# Shaping a nanobody against ferrous iron transport protein A

The target, ferrous iron transport protein A from Eubacteriales: MEHKKSLAFLPVGEKAKVLSVENSGDMKRRLQDLGVIKGTDISCILDSISGDIKVYLIRGAYIAIRKSDAELIFLK

The starting nanobody: QVKLQESGGGLVQPGESLTLSCAVSVRIETIIRLGWYRQAPGKQREMVASIDVVGSTDYLDSVKGRFTVSRDNTKNTVKLQMNSLKPEDTAIYYCNAQERFVWGRNDYWGQGTQVTVSS

Predicted structure:
Amino acid sequence: MEHKKSLAFLPVGEKAKVLSVENSGDMKRRLQDLGVIKGTDISCILDSISGDIKVYLIRGAYIAIRKSDAELIFLK
Amino acid sequence: QVKLQESGGGLVQPGESLTLSCAVSVRIETIIRLGWYRQAPGKQREMVASIDVVGSTDYLDSVKGRFTVSRDNTKNTVKLQMNSLKPEDTAIYYCNAQERFVWGRNDYWGQGTQVTVSS
Repeated sequence: MEHKKSLAFLPVGEKAKVLSVENSGDMKRRLQDLGVIKGTDISCILDSISGDIKVYLIRGAYIAIRKSDAELIFLK
Repeated sequence: QVKLQESGGGLVQPGESLTLSCAVSVRIETIIRLGWYRQAPGKQREMVASIDVVGSTDYLDSVKGRFTVSRDNTKNTVKLQMNSLKPEDTAIYYCNAQERFVWGRNDYWGQGTQVTVSS
């Protein structure tokens, strides 16, 4: 399968704009409440050692997101 | 569930130093903010020092220059170095951890450790 450009693969230290949020249900609502919507700038701040959680800077706040959830947030 | 255990409190004379340590039951590398609060008898709990996920620190004005907060992600500990202690620093000191995940936000508190600076 072809890899889509997702937030889960944004390298540490890089910034990108959100294209779409494909998460569903409560997760999509929670992301929207945090300002994760089309056009939002997100910077990747760090990876956990275990590789399952990444920390991002979103609208001035640090937010931890599971890699599995970040895989459904697509970037321009 | 995050559990926090403080240690290092005690009775000291003015001008002396203490190091408080907080053992955290989980890896702290992704915890957004860790810090120390204190509460003296009859007073509100107040932030003393905090350190965020990228190492940026914030201090109560009255302790600035005397106290230093640090985090050790390999040992899962947070420390507060307290120098030039004064009687007004007498309080119970609490470790605090702030999780900010997309699925939820949680604040966790330790049980506290007493610091007494004789007058």

The site joins a largely hydrophobic strand surface of the target (Leu46, Ile53, Val55, Tyr62 to Arg66) to a loop (Ser48, Ile49) and a helical patch (Met27, Arg30, Leu31, Leu34). Of the nanobody's binding loops, CDR1 meets the target's loop and strands, CDR2 sits around target Tyr62, and CDR3 pairs its backbone with target Ala64 and reaches the helix.

All structures, and every verdict on whether binding rises, falls or holds, are computed rather than measured. Numbering is sequential along each chain, not by an antibody scheme. Below, residues belong to the nanobody unless marked as the target's.

## The three binding loops

Problem: Should I expect Arg27→Thr with Glu29→Ser, both in CDR1, to leave the starting design's binding intact, or change it?

Solution: Change it, for the worse, by prediction. Glu29 rests against target Ser48 and Ile49 and hydrogen-bonds to the latter's backbone. The shorter serine loses that bond and only grazes the loop. Position 27 is peripheral either way, so Ser29 is the likelier cause. The starting design remains the current lead.

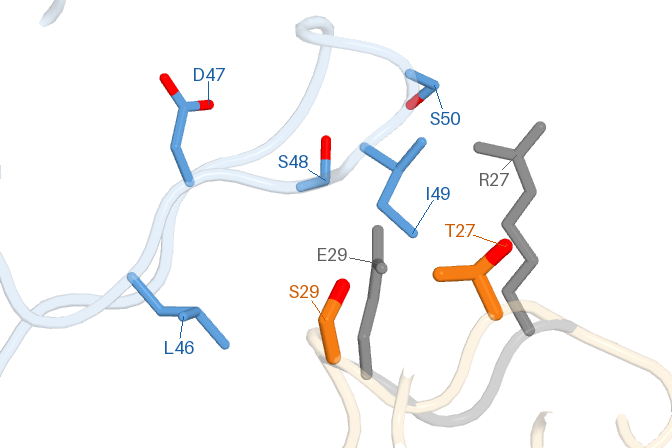
Glu29→Ser and Arg27→Thr beside target Leu46 to Ser50, with old side chains gray, new ones orange and target residues blue. These views use one predicted model apiece and draw its polar contacts as dashes; the text goes by what most predictions agree on, which may be fewer bonds.

Problem: Is Asp52→Met with Val54→Trp, in CDR2, a gain or a loss for binding, in your view?

Solution: Seemingly a large predicted loss. In the lead, Asp52 brushes target Tyr62 and Val54 leans on it. The variant cannot be placed reliably, so crowding by the two larger side chains is only a guess.

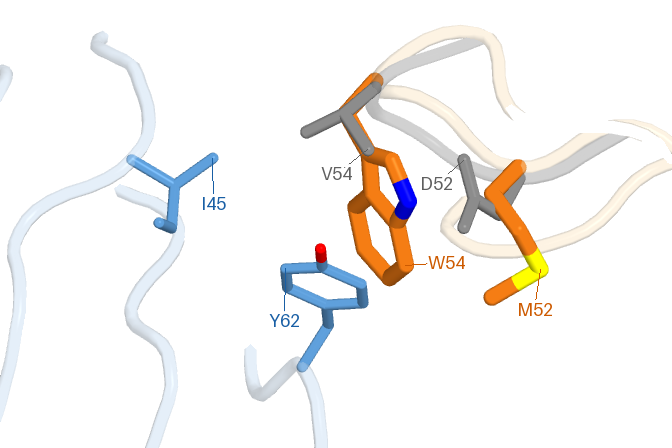
Val54→Trp and Asp52→Met, overlaid on the earlier pose, near target Ile45 and Tyr62.

Problem: True or false: compared with the current lead, Asp52→Leu with Phe101→Ile changes binding very little.

Solution: False; modelled binding deteriorates sharply. The pair removes a charge from CDR2 and a CDR3 ring that lies on target Ile53 and Ala64. No dependable binding arrangement emerges to show which matters.

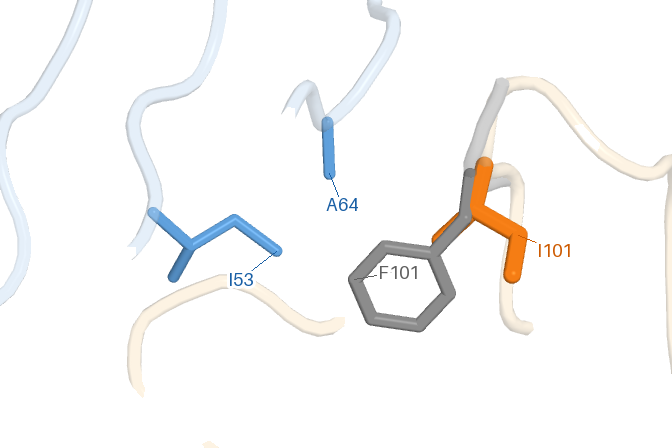
Phe101→Ile beside target Ile53 and Ala64.

Problem: Is the variant with Arg100→Ser and Phe101→Gly worse at binding than the current lead?

Solution: No, it is predicted to be about equivalent, and the lead stays. Position 100 bonds to target Ala64 through its backbone, which serine also supplies. Gly101 gives up the ring's packing and Ile32 leaves target Val55, while Trp103 gains target Ala64, perhaps compensating.

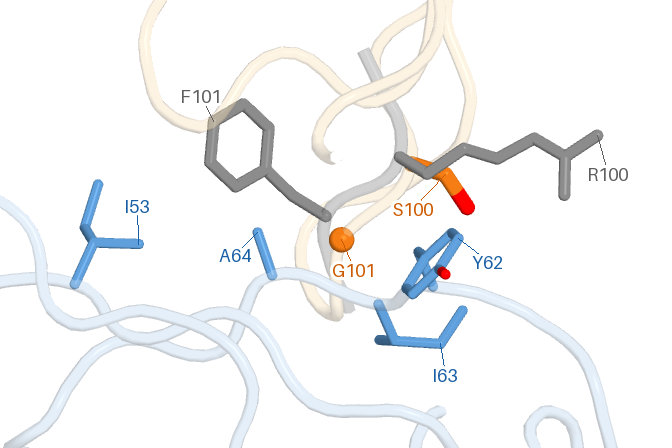
Arg100→Ser and Phe101→Gly with target Ile53 and Tyr62 to Ala64.

Problem: Should I expect Val54→Leu with Trp103→Arg to preserve binding, or change it?

Solution: Change it, much for the worse, in the model. In the lead, Val54 touches target Tyr62, and Trp103 lies against target Ile65 and Arg66. A second arginine there could be repelled, but the variant's placement is too uncertain to tell.

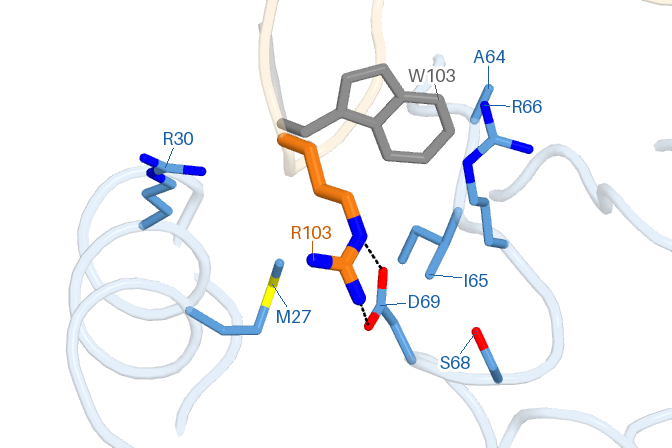
Trp103→Arg among target Met27, Arg30, Ile65 and Arg66.

Problem: Would you call Arg100→Gly with Phe101→Tyr a gain or a loss?

Solution: Seemingly neither; a predicted wash, and it is not kept. Gly100 retains the backbone bond to target Ala64, and Tyr101 covers target Ile53 and Ala64 as phenylalanine does. Trp103 loses contact with target Arg66. Again, the Arg100 side chain looks dispensable.

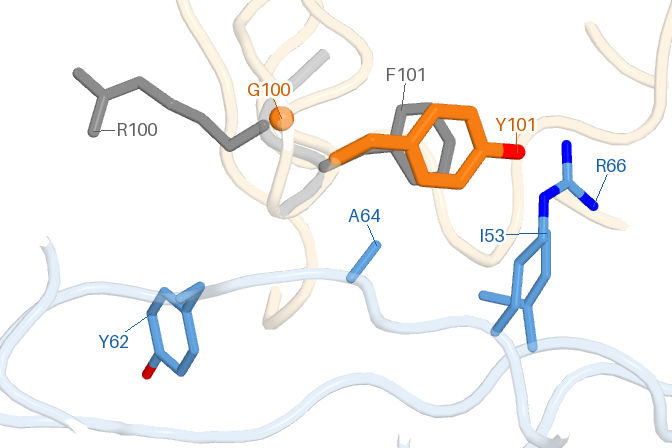
Phe101→Tyr and Arg100→Gly with target Ile53, Tyr62, Ala64 and Arg66.

Problem: True or false: Arg27→Gly with Ile32→Thr changes binding very little.

Solution: False; computed binding deteriorates. Ile32 spans target Val55 and Tyr62, whereas the smaller, polar threonine keeps only the tyrosine. Gly27 makes no lasting contact and Thr30 loses target Ile53, though Arg100 gains target Ile63. Thinner hydrophobic cover on the strands may explain the loss.

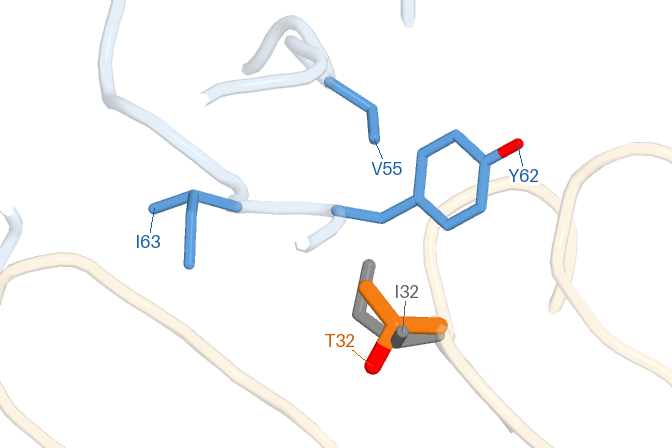
Ile32→Thr beside target Val55, Tyr62 and Ile63.

Problem: Is the variant with Arg27→Leu and Asp52→Trp a worse binder than the current lead?

Solution: Yes, it is predicted to be far worse. Both original residues merely skim the target, and the variant finds no reliable position, so contacts offer no explanation. It does share the loss of Asp52 with two earlier poor variants.

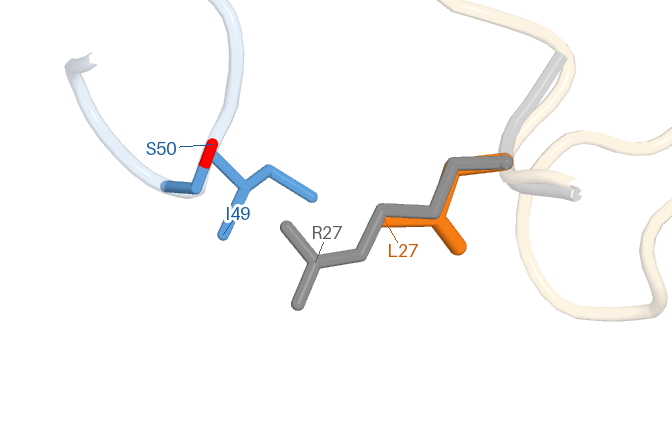
Arg27→Leu, overlaid on the earlier pose, near target Ile49 and Ser50.

## CDR1 and the rim of the site

Problem: Should I expect Glu29→Trp with Thr30→Trp to leave binding intact?

Solution: No, expect a change for the worse. Both rings find contacts, but the hydrogen bond to target Ile49 disappears, and positions 30 and 32 both lose target Val55. Added bulk apparently cannot replace those interactions.

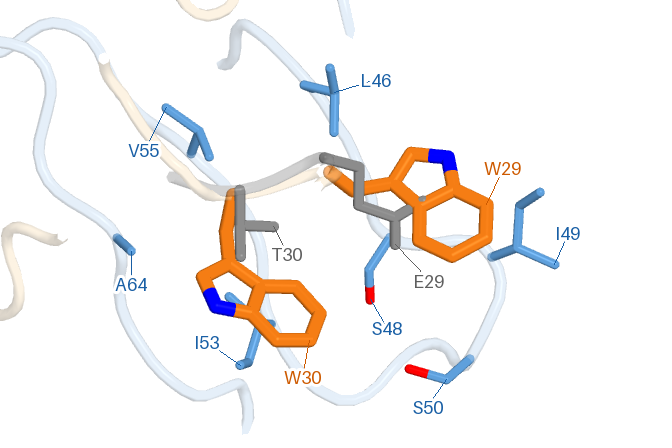
Glu29→Trp and Thr30→Trp with target Leu46, Ser48, Ile49, Ile53 and Val55.

Problem: Would you tell me whether Arg27→Asn with Gly104→Asp is a gain or a loss?

Solution: Seemingly a gain in predicted binding, and this becomes the current lead. Asn27 has no stable contact, and Asp104, like the glycine, only grazes target Arg30. Glu29 gains target Leu46 while Thr30 loses target Ser48. These shifts explain little, though a more negative binder may suit the site's arginines.

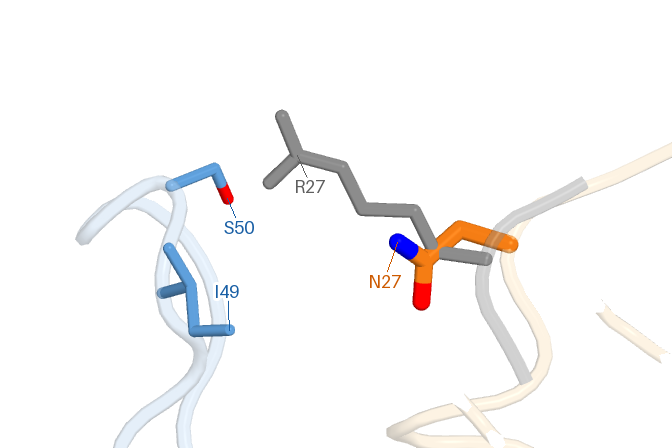
Arg27→Asn near target Ile49 and Ser50.

## CDR3 and its neighbours across helix and strands

Problem: True or false: Val54→Ile with Val102→Tyr changes the current lead's binding very little.

Solution: False; predicted binding falls steeply. Val102 nestles among target Met27, Arg30, Leu31, Leu34 and Ile65. Tyrosine adds a hydrogen bond to target Asp69 but loses target Arg30 and Leu34, and Trp103 leaves target Ile65. Ile54 still meets target Tyr62, so an oversized ring at 102 is a plausible cause.

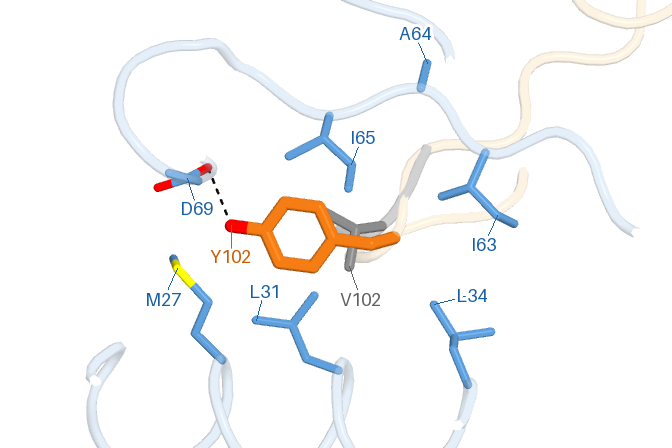
Val102→Tyr among target Met27, Leu31, Leu34, Ile65 and Asp69.

Problem: Is the variant with Val54→Lys and Arg100→Tyr worse at binding than the current lead?

Solution: Yes, far worse, as modelled. Lys54 keeps target Tyr62 and adds target Ile45, and Tyr100 keeps its backbone bond, so no lost contact accounts for it. Placing a charge against hydrophobic surface may be costly, although the tyrosine could also contribute.

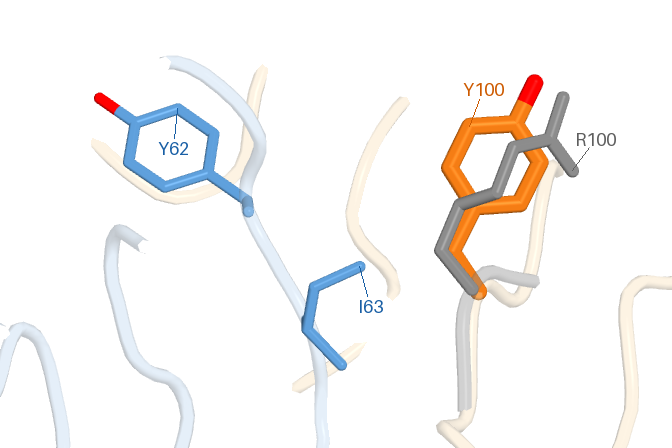
Arg100→Tyr beside target Tyr62 and Ile63.

Problem: Should I expect Glu29→Asp with Trp103→Ser to leave binding intact, or change it?

Solution: Change it, for the better, by prediction; both substitutions join the current lead. Asp29 packs less but preserves the bond to target Ile49. Ser103 gives up tryptophan's strand contacts and backbone bond to target Arg30, and Val102 loses its bond to target Ala64. Meanwhile Thr30 regains target Ser48 and Phe101 reaches target Arg66. Removing the bulky ring may let the loops settle differently, but contacts alone do not explain the gain.

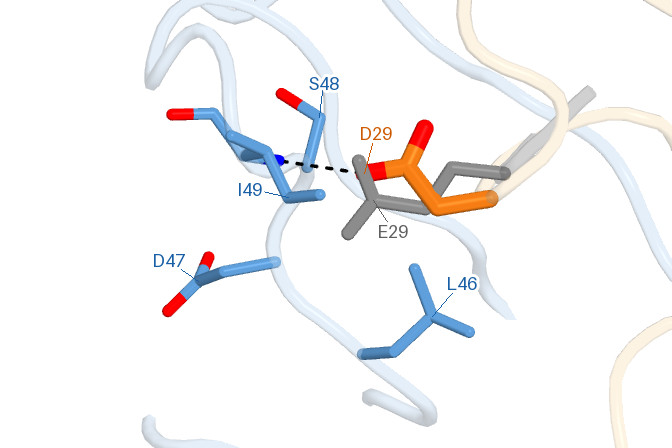
Glu29→Asp beside target Leu46 to Ile49.

Problem: Is Asp52→Tyr with Phe101→Asp a gain or a loss, in your view?

Solution: Seemingly a heavy predicted loss, with no trustworthy model of the complex. Phe101 now touches target Ile53, Ala64 and Arg66, a partly nonpolar surface that aspartate may suit poorly. Replacing Asp52 is equally suspect.

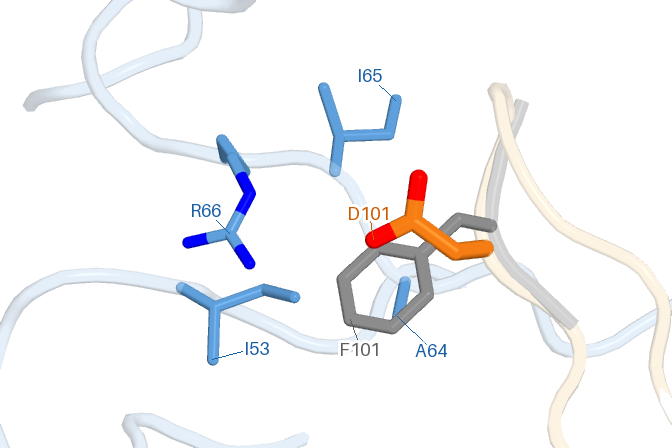
Phe101→Asp with target Ile53 and Ala64 to Arg66.

Problem: True or false: Asp52→Trp with Asp104→Tyr changes binding very little.

Solution: False; modelled binding deteriorates. In the current lead, Asp104 forms a salt bridge with target Arg66, which neutral tyrosine cannot maintain. Trp52 settles against target Tyr62, but Val53 loses target Val55. Either lost interaction could matter.

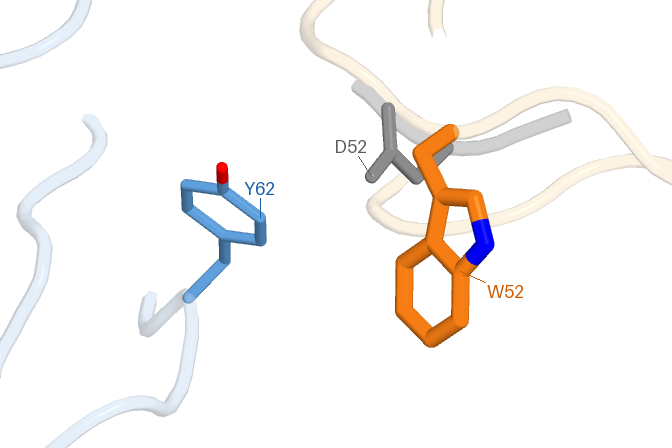
Asp52→Trp beside target Tyr62.

Problem: Does the variant with Arg100→Gln and Val102→Asp bind worse than the current lead?

Solution: Yes, it is computed to be far worse. Gln100 keeps the backbone bond and adds target Ile63. Asp102 recovers a backbone bond to target Ala64, but abandons valine's hydrophobic contacts and brings a like charge near target Asp69, probably the main penalty. Thr30, Ile32 and Val53 also lose strand contacts.

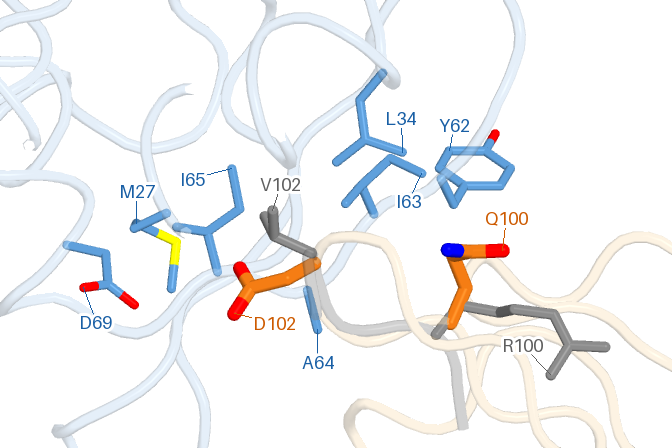
Val102→Asp and Arg100→Gln with target Met27, Leu34, Ile63, Ala64 and Asp69.

Problem: Should I expect Thr30→Ile with Ser103→Met to preserve binding, or change it?

Solution: Change it, for the better, in the prediction, and both are kept. Where serine only skims the helix, Met103 lies against target Asp26, Met27 and Arg30, and Val102 gains a backbone hydrogen bond to that arginine. Ile30 holds target Ser48 and Val55 but loses target Ile53. Methionine's flexible reach plausibly helps, though neither substitution is tested alone.

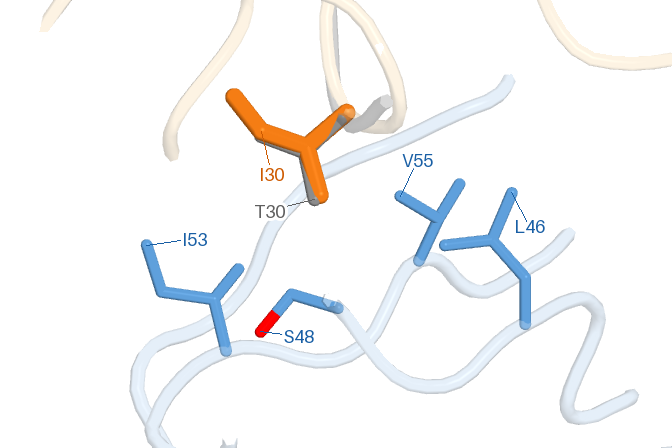
Thr30→Ile among target Leu46, Ser48, Ile53 and Val55.

## The whole interface

The best design, predicted to bind far better than the start, carries Arg27→Asn, Glu29→Asp, Thr30→Ile, Trp103→Met and Gly104→Asp, and its interface is modelled with confidence.

Its sequence: QVKLQESGGGLVQPGESLTLSCAVSVNIDIIIRLGWYRQAPGKQREMVASIDVVGSTDYLDSVKGRFTVSRDNTKNTVKLQMNSLKPEDTAIYYCNAQERFVMDRNDYWGQGTQVTVSS

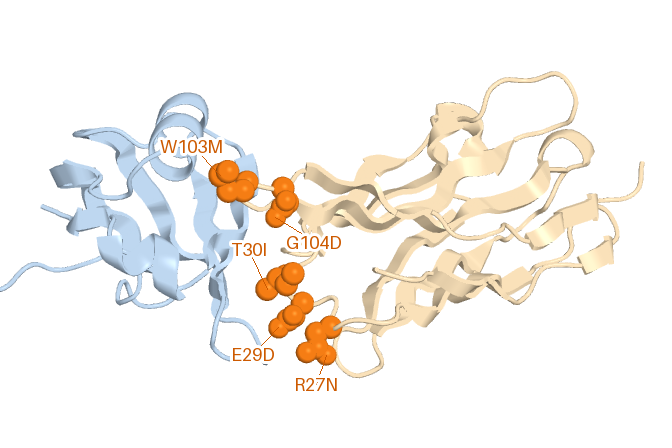
The final complex, with the target pale blue, the nanobody pale orange and side chains that differ from the start as orange spheres.

The predictions favor compact hydrophobic residues on the target's strands: Ile30 and Ile32 over target Val55, and Ile32, Val53 and Val54 around target Tyr62. At the target's loop, they favor an acidic residue at 29 that bonds to the backbone of target Ile49. At the helix, they favor small, nonpolar Val102 beside flexible Met103. Position 100 works mainly through its backbone. Phe101 covers target Ile53 and Ala64, although tyrosine and glycine are tolerated in the starting background alongside a small residue at 100.

The predictions discourage bulk or negative charge at 102, paired tryptophans at 29 and 30, and a smaller polar residue at 32. They also favor keeping Asp52, Val54 and Asp104, since every variant replacing them fares worse, though always with a second substitution that may share the blame.